Target: the zinc-ribbon domain-containing protein from Feifania hominis, possibly a single domain of it.

Target sequence: MGLSGDIMNKVKKATETATQKVGELTESAKLNMEISAVESDINDLYRELGRAVYFAAKTSDSIFDPAELIGKIDGKTDRLVELKAQQDDRRGLKTCAACGKRTDAENEFCPACGKKLD

Starting nanobody (VHH), numbered sequentially along the chain: QVQLVESGGGLVQPGGSLRLSCAASGFIVRWSNMYWVRQAPGKGPEWLSHMKAGSSSTKYTDSVKGRFTISRDNAKNTLYLQMNSLKPDDTAVYYCVADDLLRGGVSYWGQGTQVTVSS

The two are predicted to dock like this:
Amino acid sequence: MGLSGDIMNKVKKATETATQKVGELTESAKLNMEISAVESDINDLYRELGRAVYFAAKTSDSIFDPAELIGKIDGKTDRLVELKAQQDDRRGLKTCAACGKRTDAENEFCPACGKKLD
Amino acid sequence: QVQLVESGGGLVQPGGSLRLSCAASGFIVRWSNMYWVRQAPGKGPEWLSHMKAGSSSTKYTDSVKGRFTISRDNAKNTLYLQMNSLKPDDTAVYYCVADDLLRGGVSYWGQGTQVTVSS
Repeated sequence: MGLSGDIMNKVKKATETATQKVGELTESAKLNMEISAVESDINDLYRELGRAVYFAAKTSDSIFDPAELIGKIDGKTDRLVELKAQQDDRRGLKTCAACGKRTDAENEFCPACGKKLD
Repeated sequence: QVQLVESGGGLVQPGGSLRLSCAASGFIVRWSNMYWVRQAPGKGPEWLSHMKAGSSSTKYTDSVKGRFTISRDNAKNTLYLQMNSLKPDDTAVYYCVADDLLRGGVSYWGQGTQVTVSS
């Protein structure tokens, strides 16, 4: 009776199917996942900063300096802004610097004002 | 909650200079695309200059290039427009505009400040 072999094969197949679905994620989904990962990193840093400030207050630590944590948060936030700009580009939209119209990123010229799009 | 307040406008003679300020609250200028836009009476809006979020990259429309300088002070959360060699054609209401990329690129507009260039 090959019940344990059949069960292991079904588990293997289910795992491979899940891996194939993840591997078929679009480039847009990969960008969303990176954005989420950076947001999670920022939230972790917020919590670390909050714990450090709370502990310093409860122990009267007058020499605690949050600058390193704030610098890490700022760096991650700069990256997040870069990724969100990429997300806007992938939606096929960009903002015309001359008129402010959001327009198809493939256009060489803004259809509202005629200025060349960067 | 979000507020953009322009200031520094006024009456100035041709050839003069003004510095406009745009104080921001409720969002962070460093992480926003920031713009100066003007609208003269009877004309459509003219987008003069912008500064990209998170960088010092700047762009200017041809009519102000070399005369106007956009800058920001991240510590004060404030955008500036230095306007030199002013001409009567520069007479307009000047607006500060922001696209906050952390909030999905929603555009915010200030109330505007009047600049009048006249003898």

Nothing here was measured: every structure and every effect on binding is a computed prediction.

## D99H

If the binder acquires D99H, the complex is predicted to be less stable. Binder D99, in CDR3, only grazes target R102, and with histidine there the mutant has no reliable pose. Removing a negative charge near an arginine may be the cause, though so faint a contact explains little. The starting design remains the current lead.

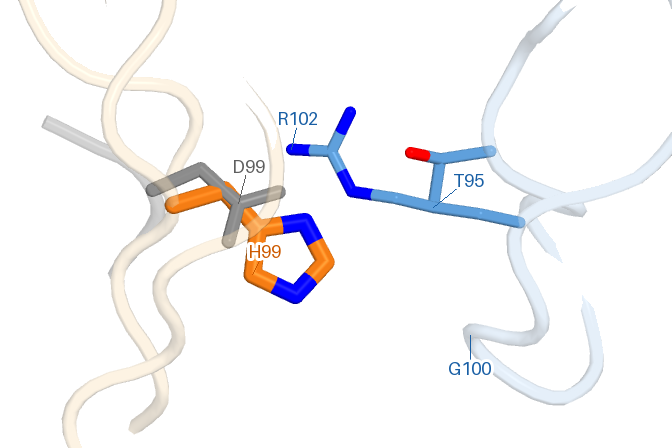
D99H overlaid on the earlier pose near target T95, G100 and R102, with the old side chain gray, the new one orange and target residues blue. Dashes in these pictures mark polar contacts in a single prediction; the text counts only contacts that most of the models share.

## L101Y

The L101Y mutant versus the current lead: the two are expected to bind about equally. The CDR3 leucine brushes target V81, K84, A85 and D88. Tyrosine packs against target V81, K84 and R102 and hydrogen-bonds to D88, but the pose shifts and binder L102 loses target V81. Gains and losses seem to cancel, and the substitution is not kept.

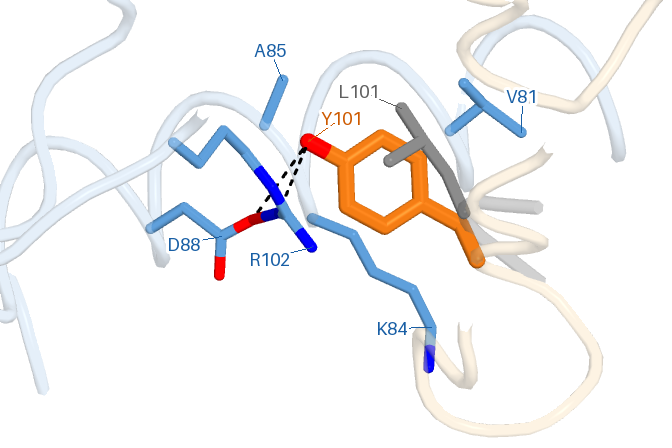
L101Y beside target V81, K84, A85, D88 and R102.

## N33Y

With N33Y, predicted affinity improves. The CDR1 asparagine has no stable partner, whereas tyrosine packs against target R102, and an aromatic ring is a good match for arginine's flat, charged end. As the pose shifts, binder K52 forms a salt bridge with target D89, binder L101 settles on target A85, and binder G105 makes a backbone hydrogen bond to target K101. Binder R30 gives up its salt bridge with target D74. This mutant becomes the current lead.

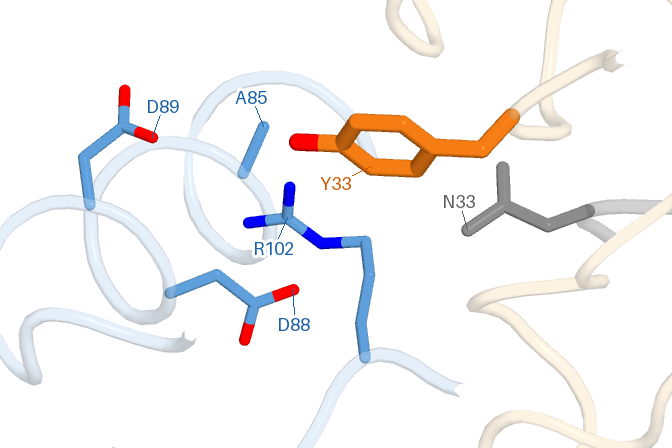
N33Y with target A85, D88, D89 and R102.

## L101I

The L101I mutant is modelled to associate with the target more readily than the current lead. Leucine at this CDR3 position packs only on target A85, while isoleucine covers V81, K84 and A85. Binder D99 also gains a salt bridge with target R102. Branching closer to the backbone probably fits this helix face better. The current lead is now N33Y/L101I.

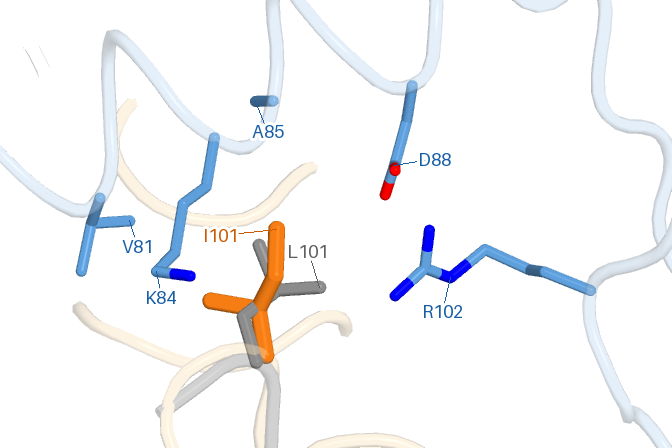
L101I against target V81, K84 and A85.

## Y33D

Given Y33D, the complex is expected to be far less stable. Aspartate trades the tyrosine's packing on target R102 for a salt bridge, and the pose moves. Binder R30, Y35 and W47 pick up contacts with target D74, K101 and A112 respectively, but W47, in the framework, loses its hold on target A97 and G100. Charge pairing apparently cannot replace the ring, so Y33 stays.

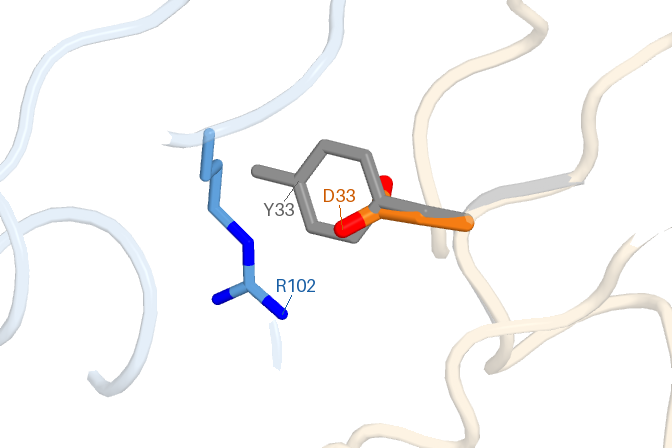
Y33D and target R102, with the old binder overlaid on the new pose.

## Y33F/D99H

Y33F/D99H versus the current lead: the mutant is predicted to bind far more weakly. Binder Y33 packs on target R102 and binder D99 forms a salt bridge with it, so both substitutions alter partners of the same arginine. No trustworthy pose emerges. D99H was already unfavorable alone, which leaves the importance of the tyrosine hydroxyl unresolved. Neither is kept.

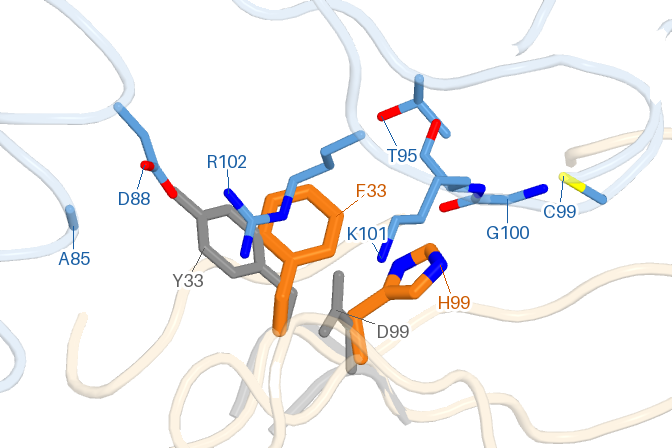
Y33F/D99H overlaid on the earlier pose, near target D88, K101 and R102.

## R30I/K52T

For R30I/K52T, computed affinity falls sharply. In the current lead, binder R30 in CDR1 pairs with target D78, while K52 in CDR2 pairs with target D89 and rests on A85. The mutant removes both positive charges from this acidic helix and cannot be placed with confidence. The cost cannot be divided between the substitutions, and both are dropped.

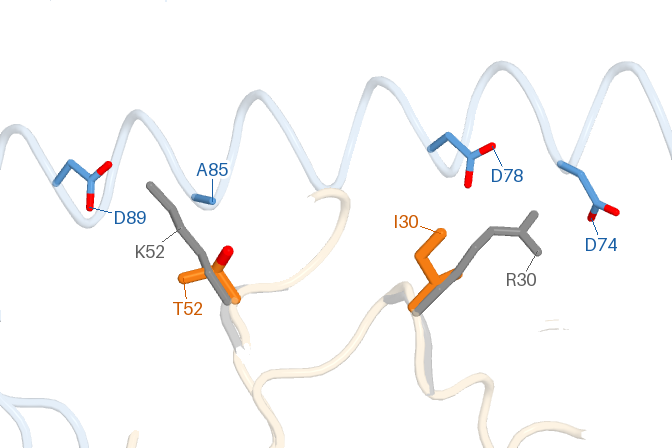
R30I/K52T overlaid on the earlier pose, with target D74, D78, A85 and D89.

## W31E

The W31E mutant is predicted to associate far less readily than the current lead. Binder W31, in CDR1, lies across target D74, T77 and V81 and hydrogen-bonds to D78. Glutamate yields no reliable pose, plausibly because it removes a broad ring and brings negative charge toward two aspartates. Tryptophan stays.

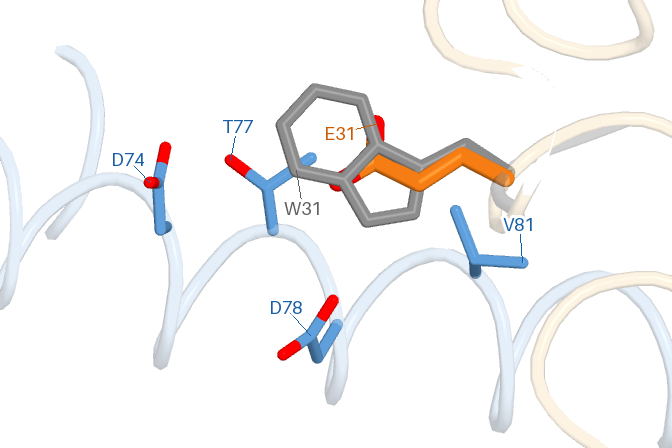
W31E overlaid on the earlier pose, with target D74, T77, D78 and V81.

## W31S

Should the binder take on W31S, the modelled complex is much less stable. Serine is too small to span target D74, T77 and V81 as tryptophan does, and again no dependable pose appears. Because serine is neutral, repulsion alone is unlikely to explain W31E. Loss of the ring and its hydrogen bond to target D78 fits both results. The current lead stands.

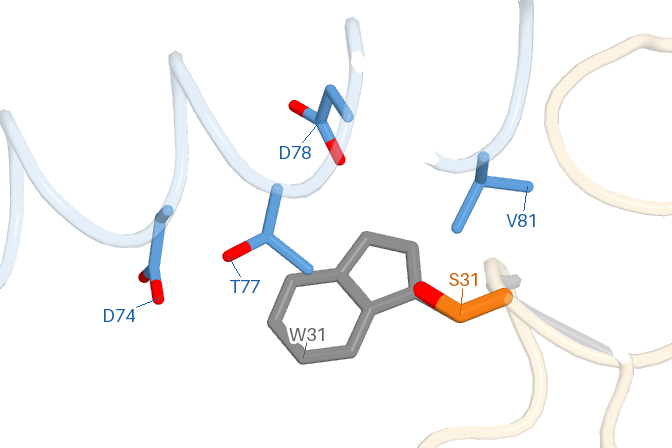
W31S overlaid on the earlier pose, with target D74, T77, D78 and V81.

## G54P/L102F

Set against the current lead, G54P/L102F is expected to bind more weakly. In CDR2, a glycine that skims target V81 becomes a proline packing on D78, V81 and E82. In CDR3, phenylalanine extends the leucine's contacts from target L80 and V81 to T77 and K84 as well.

However, the pose shifts as it does with Y33D. Binder R30, Y35 and W47 make the same new contacts, and W47 again loses target A97 and G100. Extra bulk on the helix may pull the framework out of position, though neither substitution is tested alone. Neither is carried forward.

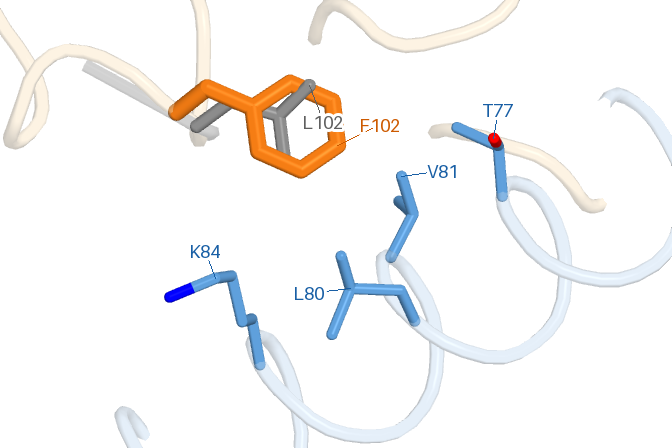
L102F with target T77, L80, V81 and K84, the old binder overlaid on the new pose.

## Y35N/S107Q

With Y35N/S107Q, predicted affinity rises. Binder Y35, in CDR1, only grazes target T95, G100 and R102, and asparagine keeps just a light touch on G100. In CDR3, a serine with no consistent contact becomes a glutamine that hydrogen-bonds to the backbone of target C99.

The framework engages too: binder V37 packs on target C99, and W47 pairs backbone to backbone with target A97 and A98, replacing its earlier hydrogen bond to A97. A smaller residue at 35 and a longer one at 107 may together seat this target loop better, but their shares are unknown. The current lead becomes N33Y/Y35N/L101I/S107Q.

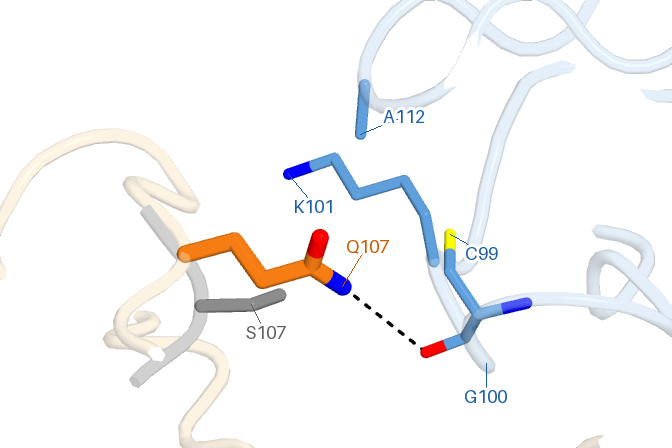
S107Q beside target C99, G100, K101 and A112.

## K52R

The K52R mutant is computed to associate about as readily as the current lead. Arginine keeps the CDR2 lysine's salt bridge with target D89, adds one with E82 and packs on A85. These additions bring no clear benefit, which suggests that either positive side chain serves. Lysine is retained.

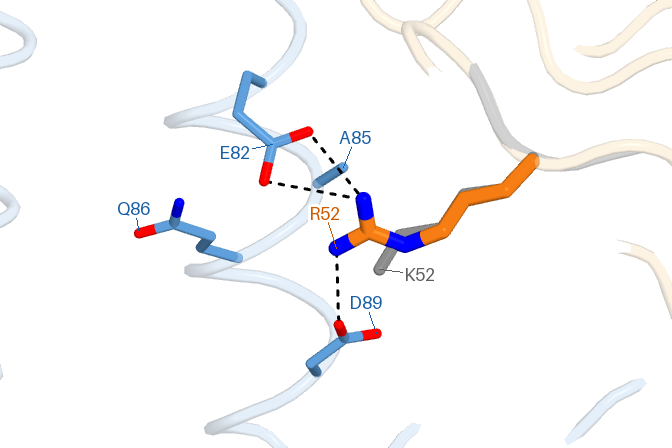
K52R among target E82, A85, Q86 and D89.

## R30G

Assuming the binder acquires R30G, the complex is predicted to be far less stable. Glycine removes the CDR1 salt bridge with target D78, and the mutant has no convincing pose. As with R30I/K52T, the lost charge is a likely cause, although glycine may also loosen the loop that holds binder W31. R30 stays.

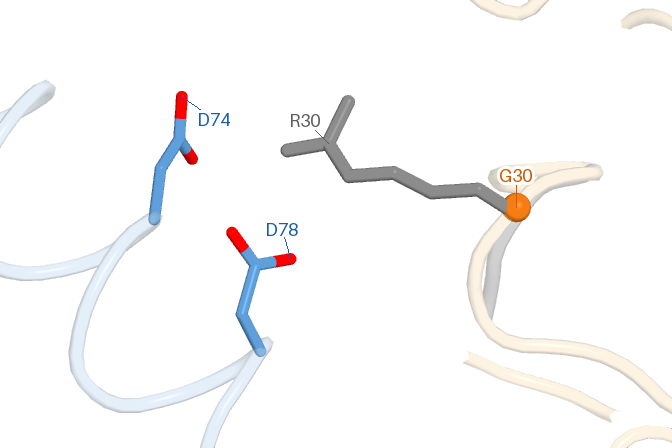
R30G overlaid on the earlier pose, near target D74 and D78.

## Y33M

Y33M versus the current lead: the mutant binds more weakly in the prediction. Methionine still packs on target R102, but binder K52 now sits near that arginine's like charge. Binder D99 loses a salt bridge with target K101, binder I101 leaves target A85, and binder L102 swaps target L80 for T77. A flexible chain seems to support the surrounding contacts less well than a ring. It is not adopted.

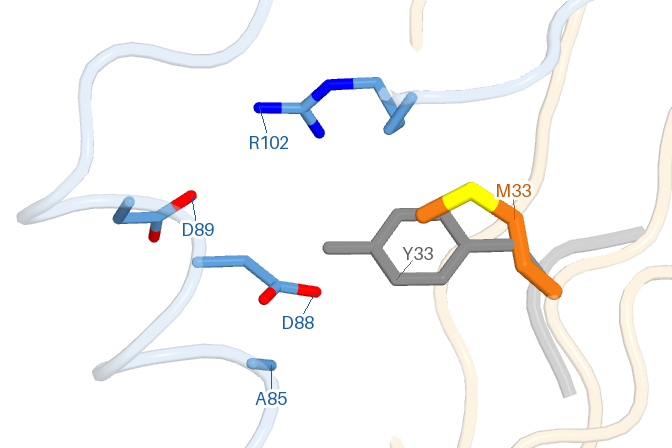
Y33M with target A85, D88, D89 and R102.

## V97L

With V97L, modelled affinity is essentially maintained. Valine and leucine at this CDR3 position both make only marginal contact with target C99. Binder Q107 loses its hydrogen bond to the backbone of that cysteine at no evident cost, so this bond alone may not account for the gain from Y35N/S107Q. Valine is kept.

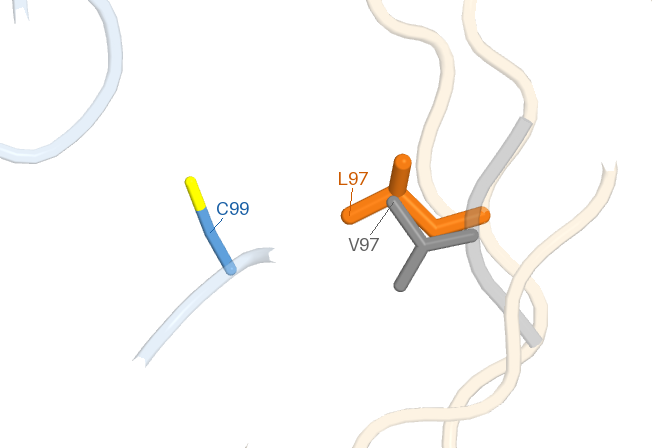
V97L next to target C99.

## W31K/I101Y

The W31K/I101Y mutant is expected to associate far less readily than the current lead. It replaces the binder's tryptophan on target D74, T77, D78 and V81 and its isoleucine on target V81, K84 and A85, leaving no reliable pose. Tyrosine at 101 was tolerated in the starting design, while both earlier replacements of W31 were very costly. W31K is therefore the likelier cause, despite a charge that suits the aspartates, but it is not isolated here. Both are discarded.

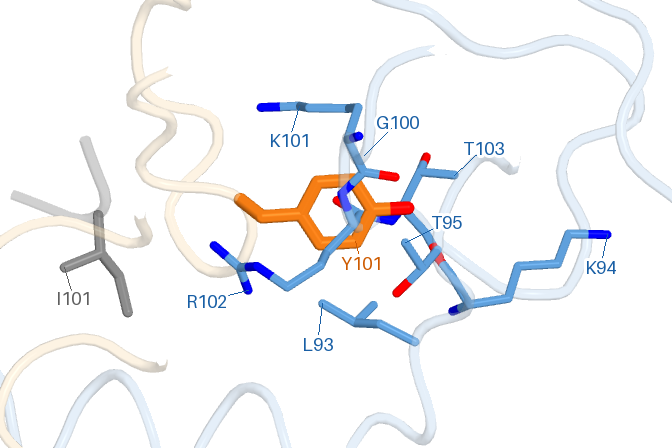
I101Y overlaid on the earlier pose, near target T95, G100, K101 and R102.

## Y33M/G105R

If the binder gains Y33M/G105R, the predicted complex is far less stable. Methionine now hardly reaches target R102, on which the tyrosine packs. The CDR3 arginine keeps the glycine's backbone hydrogen bond to target K101 and adds a salt bridge with D88. Yet binder W47 loses its packing on target T95 and A97, and binder I101 loses target A85. The drop exceeds that of Y33M alone, suggesting that G105R adds a cost in this background. The current lead is unchanged.

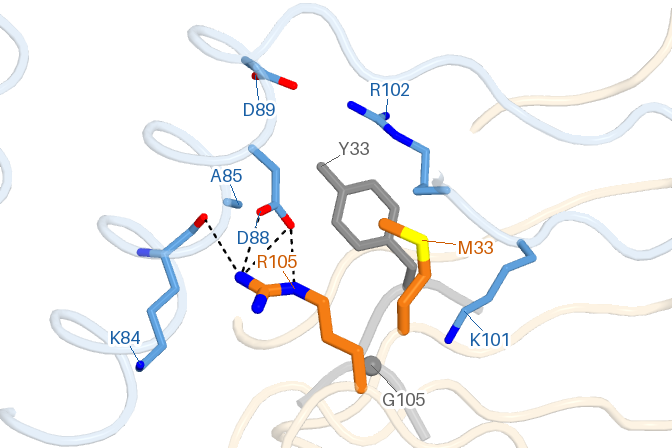
Y33M/G105R with target K84, D88, K101 and R102.

## G104S

G104S and the current lead are predicted to bind about the same. The CDR3 glycine brushes target K101, and serine has no lasting contact. Binder G105 loses its backbone hydrogen bond to that lysine, and binder D99 goes from a salt bridge with it to simple packing. The polar contacts to target K101 thus appear dispensable here. The substitution is not kept.

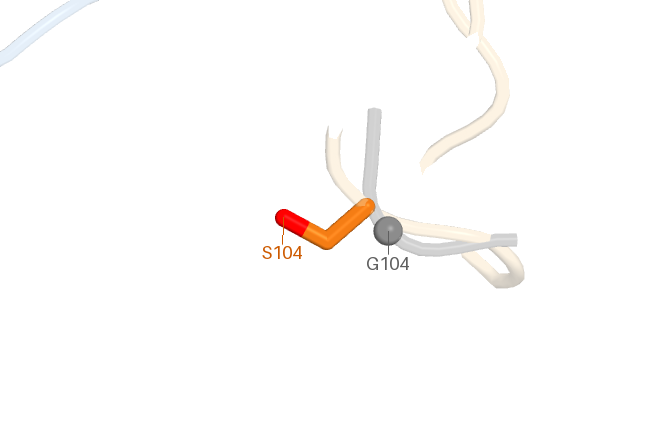
G104S, with no target residue close enough to be drawn.

## Y33N

With Y33N, computed affinity worsens greatly. Restoring the original asparagine leaves this CDR1 position without a stable contact, where tyrosine packs on target R102. Binder I101 loses target A85, and binder L102 slips from target L80 and V81 to T77, while binder Q107 gains packing on target C99. Tyrosine appears to help hold CDR3 on the helix, and it stays.

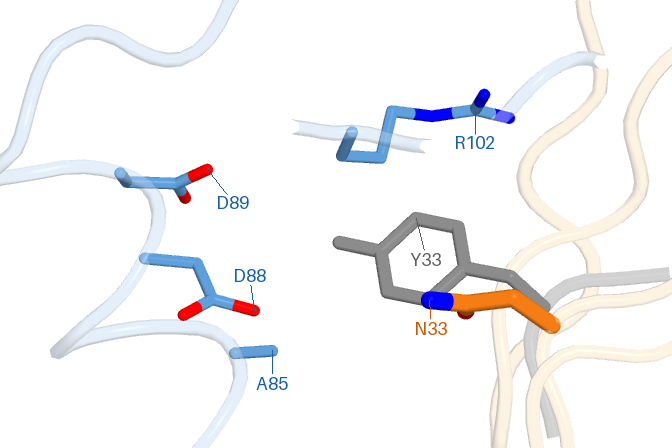
Y33N with target A85, D88, D89 and R102.

## What the target wants

The best design is N33Y/Y35N/L101I/S107Q. It is predicted to bind far better than the starting nanobody, with moderate confidence in the modelled interface.

Final sequence: QVQLVESGGGLVQPGGSLRLSCAASGFIVRWSYMNWVRQAPGKGPEWLSHMKAGSSSTKYTDSVKGRFTISRDNAKNTLYLQMNSLKPDDTAVYYCVADDILRGGVQYWGQGTQVTVSS

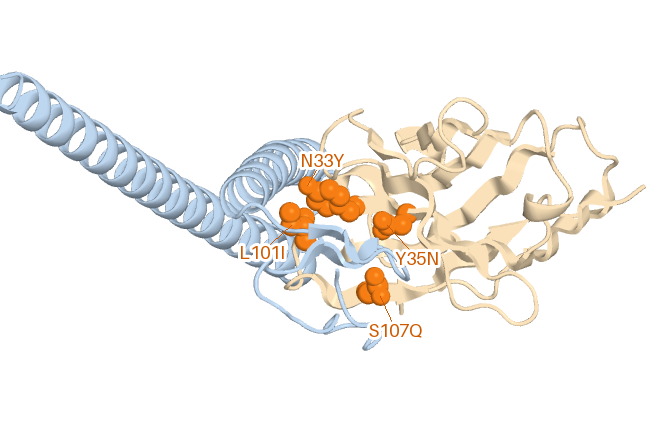
The whole final complex, with the target pale blue, the binder pale orange and the side chains that differ from the start as orange spheres.

Along the target helix, the predictions favor nonpolar packing flanked by positive charges. Binder W31 supplies a broad ring over target D74, T77 and V81 and a hydrogen bond to D78. The aliphatic I101 and L102 of the binder cover target L80, V81, K84 and A85. At the ends, binder R30 pairs with target D78, and lysine or arginine at 52 pairs with target D89.

At target R102, they favor tyrosine at binder position 33 and aspartate at 99. Around the target's A97–C99 loop, they favor the combination of N35 and Q107 in the binder. Its framework residues V37, P45, W47 and W109 pack on that loop, and W47 also pairs with the loop's backbone.

The predictions argue against replacing binder R30, W31, Y33 or D99 with any of the residues tried. They also discourage added bulk or salt bridges that come at the expense of the binder's W47 contacts. Small changes at binder positions 97 and 104 make little predicted difference.